Engineer: The target is a DUF2344 domain-containing protein from unclassified Candidatus Omnitrophota, possibly just one domain of it: MNDIKFPLKVRFYKGNDMRYFSALDLVRVFERALRRTSLPLYFTKGFSPRVKMSFSRALKLGVEGEIEVTFYFTREISADELKGKLSSQLPDGLIMAD

The starting design is an 88-residue minibinder: MKLTAEEKMELLFDALLPLPPSLFQALAKIRRLIDEGKEVTAETVEKAFRDTVERIKKRKNSPKYKFSDKEVEEVLEKLKENVKIINQ

Folding the sequences together gives this model.
Amino acid sequence: MNDIKFPLKVRFYKGNDMRYFSALDLVRVFERALRRTSLPLYFTKGFSPRVKMSFSRALKLGVEGEIEVTFYFTREISADELKGKLSSQLPDGLIMAD
Amino acid sequence: MKLTAEEKMELLFDALLPLPPSLFQALAKIRRLIDEGKEVTAETVEKAFRDTVERIKKRKNSPKYKFSDKEVEEVLEKLKENVKIINQ
């Protein structure tokens, strides 16, 4: 089985109560939301595999604004498919940008 | 040995595992208290959680927010247990 990962960079607005979450807290939120989708997630290697993601733009704790996150999948996923499946799983205050 | 802020948050997130991620919103205000070094009590946690549950219930046309009253009470009890661990 190929160990190929397909990155998808997307932007979210982080507002309201979500502004108080650290980047690690947001990872916990995104991971649980993604696991509730049927999307083919790429997992890190090791004893405790995690859903692979990285932040290219993060905001200071307590600051509202745009964040930029890269998610990884085992096949190519469009931003539209991700939005259609992920947005319904997220708490208020995390809104995927177009 | 005292827990770090991140270890405290892990315990709080673990208690909410059975519920939809929309309810993780309840932990945002508690995270703020932890970072500010303020007291985290069972009463404060219960209020934040119940306020969030009530807000989510008002959005009853959203299928991503379905959960039972029984699940809410079970999670609240686990949250209170984990608050005791967080405090010592």

How does it sit?

Analyst: The structures are computed, so every effect on binding is a prediction rather than a measurement. From binder helix 1, Phe13 lies against target Phe21, Asp25, Arg28 and Val29, while Glu6 and Glu10 form salt bridges with target Arg28. From helix 2, Phe24 meets target Val29 and Arg32, Leu27 and Ala28 touch target Phe21, and Arg31 bonds with target Ser22 and Asp25.

Engineer: The first trial makes the binder substitutions Glu6Lys, Phe24Leu, Leu27Pro and Lys64Arg. What happens?

Analyst: Predicted binding is far weaker, so the start remains the incumbent, our best design so far. No reliable bound arrangement emerges. Proline may disrupt helix 2 beside target Phe21, and lysine may repel target Arg28, but the effects cannot be separated.

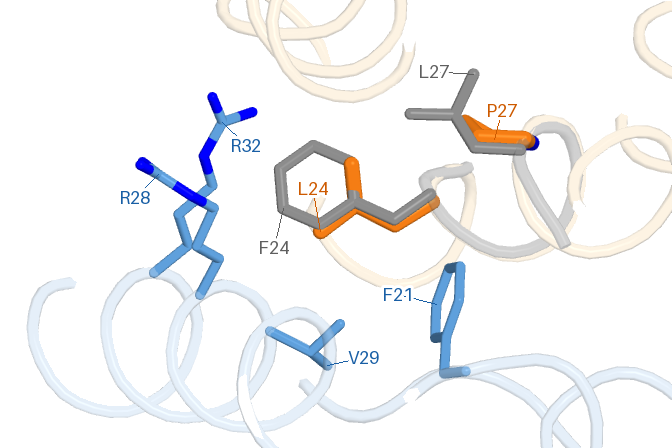
Phe24Leu and Leu27Pro near target Phe21, Val29 and Arg32, with old side chains gray, new ones orange and target residues blue. Only one of the repeated predictions is pictured each time, with dashes for its possible hydrogen bonds; the description keeps to bonds found in a majority of the models.

Engineer: What about Pro21Gln with Ala28Glu?

Analyst: The pair is predicted to be harmful. In helix 2, binder Gln21 keeps target Arg36 and reaches Pro91 but leaves Arg32 and Ala33. Binder Glu28 gains a hydrogen bond to the target Tyr20 backbone, yet places an acid against target Asp17, which may outweigh that gain.

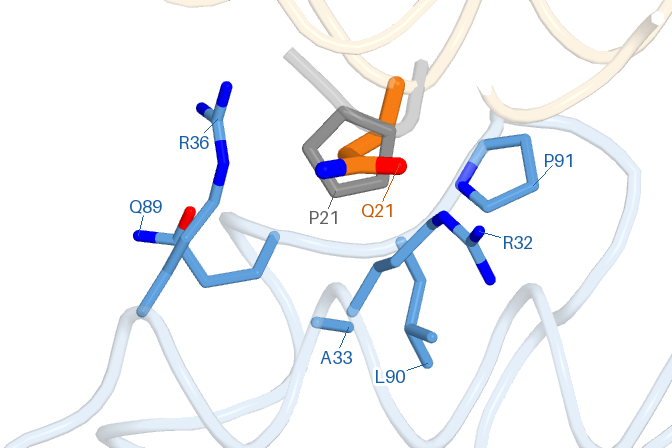
Pro21Gln near target Arg32, Ala33, Arg36 and Pro91.

Engineer: And Leu27Thr with Ala28Phe?

Analyst: This is expected to be a much weaker binder. Both original residues touch target Phe21, and the variant cannot be placed with confidence. Threonine offers less nonpolar surface, and phenylalanine may crowd the space alanine fits.

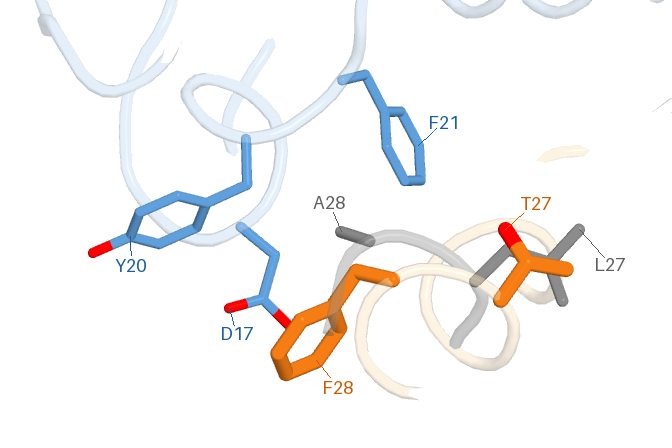
Ala28Phe and Leu27Thr beside target Asp17, Tyr20 and Phe21.

Engineer: How do Leu17Glu and Asp35Asn fare?

Analyst: Predicted binding is stronger, and this becomes the incumbent. Binder Glu17, in a loop, rests against target Arg32 as leucine does, but its negative charge may suit that neighbor better. In helix 2, Asn35 turns a glancing contact with target Leu61 into packing. Either could be responsible.

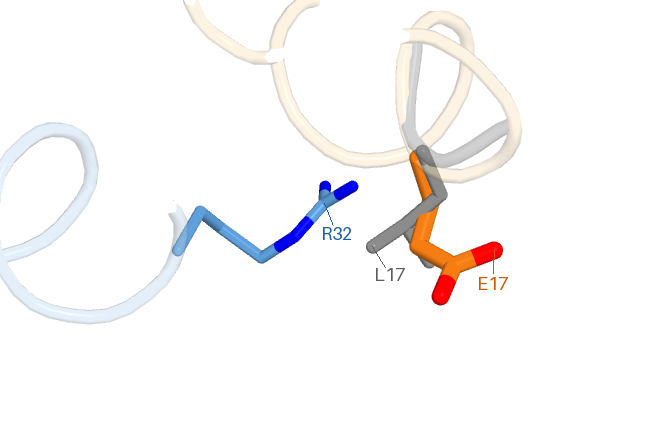
Leu17Glu beside target Arg32.

Engineer: Next come Phe13Ser, Phe24Val, Arg32Asp and Arg59Met.

Analyst: The design is predicted to bind far worse. It has no dependable pose, but both rings covering target Val29 are gone. So are the arginines that hydrogen-bond to target Tyr20 and pair with target Asp92, so packing and polar contacts probably both suffer.

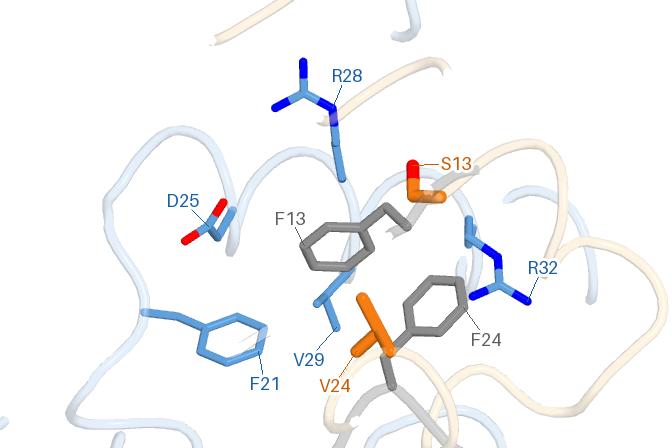
Phe24Val and Phe13Ser near target Phe21, Arg28, Val29 and Arg32.

Engineer: What do Met9Arg, Glu10Lys, Phe13Leu and Lys29Met do?

Analyst: Together they are predicted to be very harmful, and the binder's placement becomes uncertain. The new positive charges in helix 1 may repel target Arg28. Leucine may not fill the space of binder Phe13, and Met29 offers no charge to target Asp17.

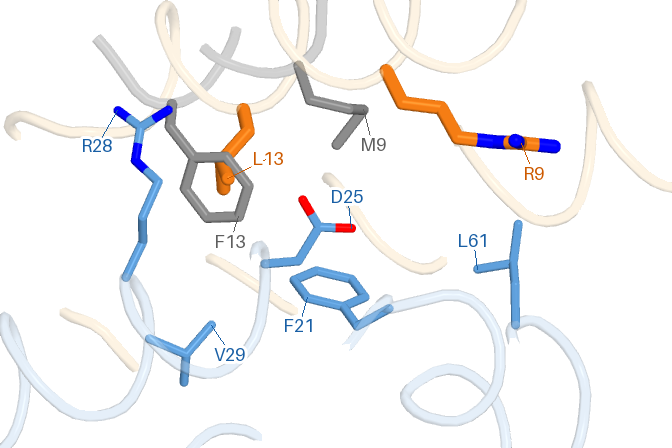
Phe13Leu and Met9Arg near target Phe21, Asp25, Arg28 and Val29.

Engineer: And Lys29Ile with Asn35Ala?

Analyst: Predicted binding is weaker. Binder Ile29 still touches target Asp17 but cannot complement its charge, and the short Ala35 hardly reaches target Leu61. The hydrogen bond from binder Arg32 to target Tyr20 also disappears, so several modest losses may add up.

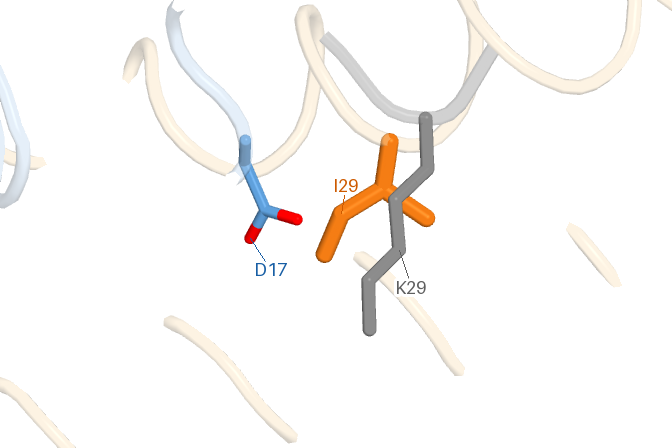
Lys29Ile beside target Asp17.

Engineer: What comes of Pro18Ser and Pro21Ala?

Analyst: The design is predicted to bind better, and both substitutions are carried forward. In the binder loop, Pro18 has no lasting contact, whereas Ser18 makes a backbone hydrogen bond with target Arg32. Binder Ala21 keeps target Arg32 and Ala33 while giving up Arg36. Removing the prolines may let the backbone settle around target Arg32.

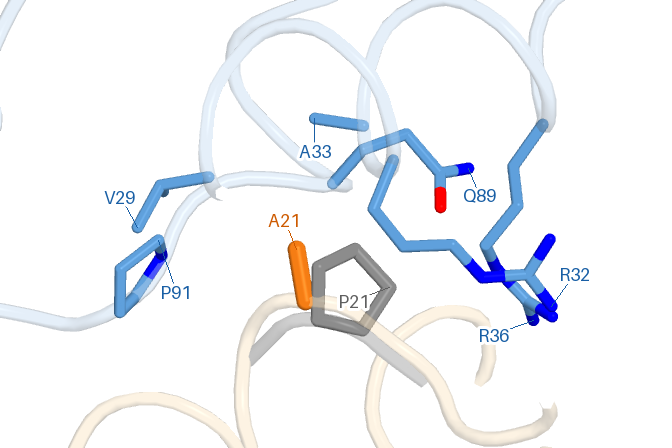
Pro21Ala near target Arg32, Ala33 and Arg36.

Engineer: How about Phe13Tyr and Arg32Phe?

Analyst: Predicted binding is much weaker than the incumbent's. Binder Tyr13 hydrogen-bonds to target Asp25 and keeps Arg28, but loses Phe21 and Val29, suggesting that its hydroxyl draws the ring off the nonpolar patch. Binder Phe32 still touches target Tyr20, without arginine's hydrogen bond.

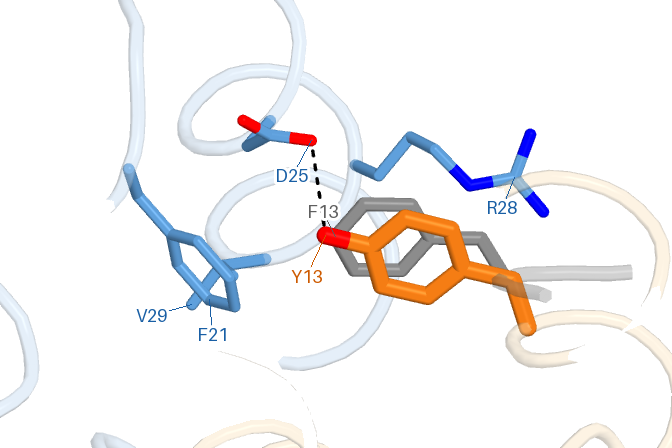
Phe13Tyr among target Phe21, Asp25, Arg28 and Val29.

Engineer: The next trial combines Phe13Trp, Asp14Trp, Ala21Glu and Lys64Tyr.

Analyst: It is expected to be a far weaker binder. Binder Trp13 retains phenylalanine's contacts and Glu21 gains a salt bridge with target Arg36, so the cost may lie elsewhere. Replacing binder Asp14 and Lys64 removes salt bridges with target Arg28 and Asp92, respectively, and binder Ser18 loses its bond to target Arg32.

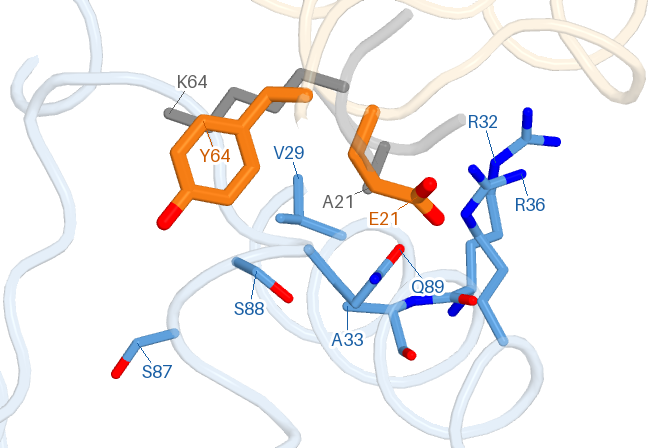
Ala21Glu and Lys64Tyr near target Arg32, Ala33, Arg36 and Ser88.

Engineer: What about Gln25Leu with Ala48Phe?

Analyst: These are predicted to be helpful, giving a new incumbent. In helix 2, Leu25 drops glutamine's contact with target Asp92 but keeps Met18, a plausible partner for a nonpolar side chain. Binder Arg31 and Asn35 gain contacts with target Tyr20. Position 48, in helix 3, has no steady contact before or after, though an indirect contribution is possible.

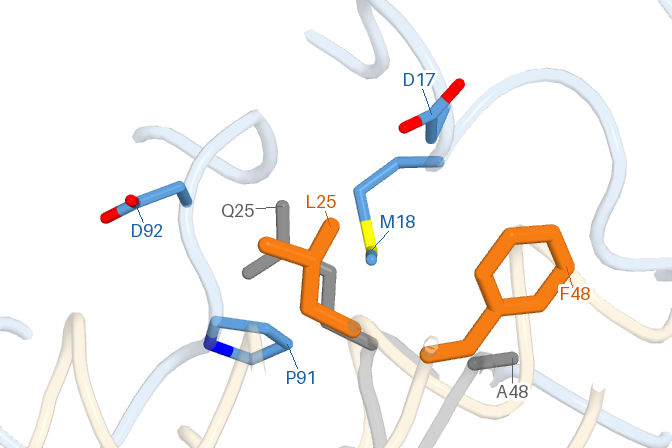
Gln25Leu and Ala48Phe, shown with target Asp17, Met18 and Asp92.

Engineer: And Met1Gly, Glu10Ser, Thr44Ile and Val75Ala?

Analyst: This design is predicted to bind better and takes over as incumbent. The contacts do not readily explain why. Binder Ser10 gives up a salt bridge with target Arg28, while Glu6 gains packing against target Leu24. The other substitutions, at the N-terminus and in helices 3 and 4, make no sustained contact with the target.

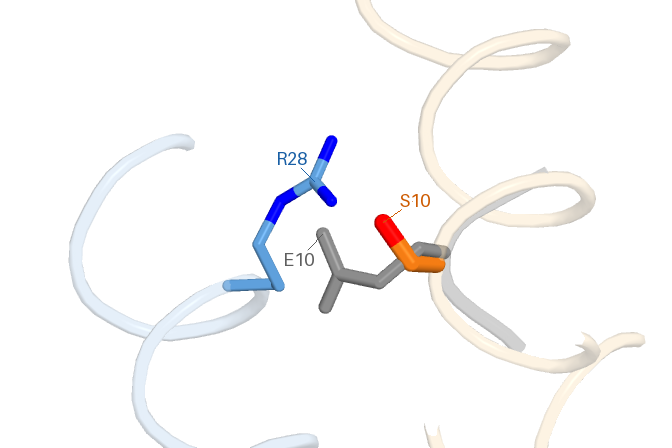
Glu10Ser beside target Arg28.

Engineer: What happens with Glu6Thr and Lys66Phe?

Analyst: They are predicted to be harmless but bring no clear gain, so the incumbent stays. Binder Thr6 loses the hydrogen bond to target Ser22 and most contact with Leu24, perhaps offset by removing an acid near target Asp25. Binder loop position 66 only grazes target Arg36 either way.

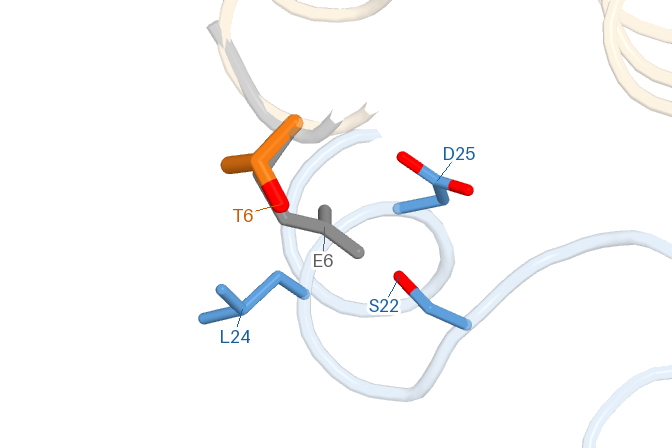
Glu6Thr near target Ser22, Leu24 and Asp25.

Engineer: How do Leu27Ser and Ala28Thr compare?

Analyst: Predicted binding is far weaker. Both still touch target Phe21, but serine offers its ring little nonpolar surface, and branched threonine may shift the helix. Consistent with a shift, binder Phe13 loses target Val29, and binder Lys29 loses its salt bridge with target Asp17.

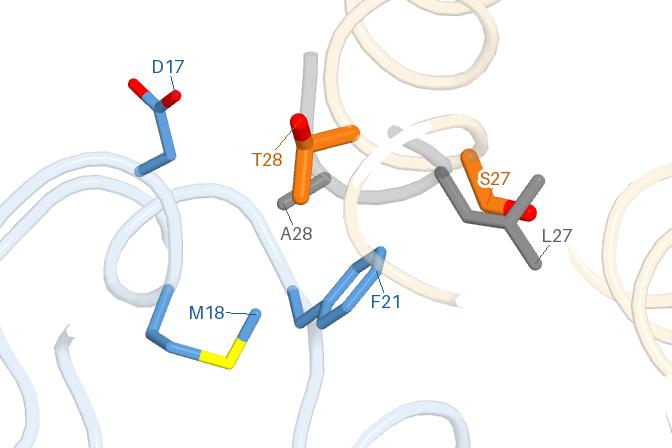
Ala28Thr and Leu27Ser near target Asp17, Met18 and Phe21.

Engineer: What of Glu6Leu, Leu25Phe, Arg31Leu and Arg59Gln?

Analyst: The combination is predicted to be very harmful, with no trustworthy pose. Leucine cannot reproduce binder Arg31's bonds to target Ser22 and Asp25, or Glu6's to that serine. Binder Gln59 cannot form a salt bridge with target Asp92, and Phe25 adds bulk by target Met18. Lost polar pairing is a plausible cause.

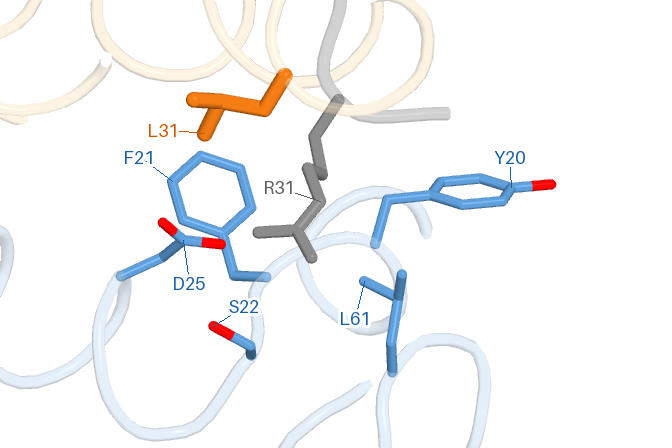
Arg31Leu near target Tyr20, Ser22 and Asp25.

Engineer: And Phe13His, Phe24Asp, Ala28Asn and Arg31Gln?

Analyst: That design is predicted to bind much worse, and its position on the target is unresolved. Polar groups replace the nonpolar cover over target Phe21 and Val29, and the charge paired with target Asp25 goes, probably undermining the center of the interface.

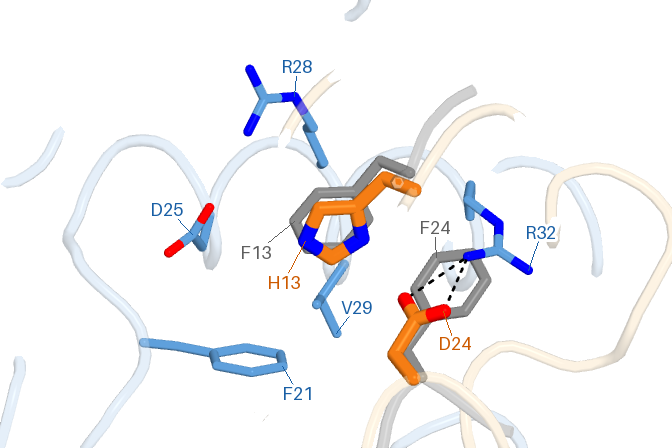
Phe13His and Phe24Asp near target Phe21, Asp25, Val29 and Arg32.

Engineer: How about Ala28Tyr with Asn35Val?

Analyst: Predicted binding is weaker, and the incumbent holds. Binder Tyr28 gains a hydrogen bond to target Asp17, but binder Lys29 loses its salt bridge there, possibly displaced by the ring. Binder Val35 keeps target Leu61 while losing asparagine's hydrogen bond to the target Tyr20 backbone.

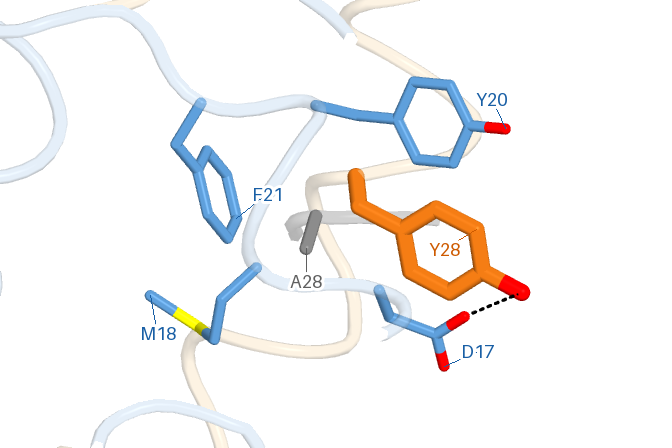
Ala28Tyr near target Asp17, Tyr20 and Phe21.

Engineer: Which design comes out best overall?

Analyst: The one carrying Met1Gly, Glu10Ser, Leu17Glu, Pro18Ser, Pro21Ala, Gln25Leu, Asp35Asn, Thr44Ile, Ala48Phe and Val75Ala. Its interface is modeled with confidence, and it is expected to be a far stronger binder than the start: GKLTAEEKMSLLFDALESLPASLFLALAKIRRLINEGKEVTAEIVEKFFRDTVERIKKRKNSPKYKFSDKEVEEALEKLKENVKIINQ

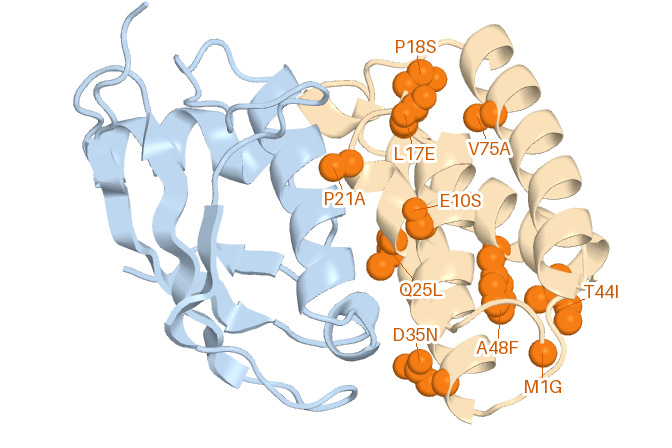
The final complex, with the target pale blue, the binder pale orange and side chains that differ from the start as orange spheres.

Engineer: So what does this target want from a binder?

Analyst: The predictions favor a nonpolar center over target Phe21 and Val29, supplied by binder Phe13, Phe24, Leu27 and a small Ala28, with Leu25 against target Met18. Around it they favor complementary charges: binder Asp14 with target Arg28, Lys29 with target Asp17, Arg31 with target Asp25, and Arg55, Arg59 and Lys64 with target Asp92. Hydrogen bonds complete the rim, from binder Arg32 and Asn35 to target Tyr20, and through backbone bonding between binder loop residues 17 to 19 and target Arg32.

Every trial changes several residues, so each individual preference is an inference. Binder positions 6, 10 and 66 appear to allow some change. The predictions argue against replacing the central phenylalanines, putting proline or a polar residue at 27, enlarging 28, adding positive charge near target Arg28, or removing several salt bridges at once. They favor keeping the central packing intact, even when a replacement offers a new hydrogen bond.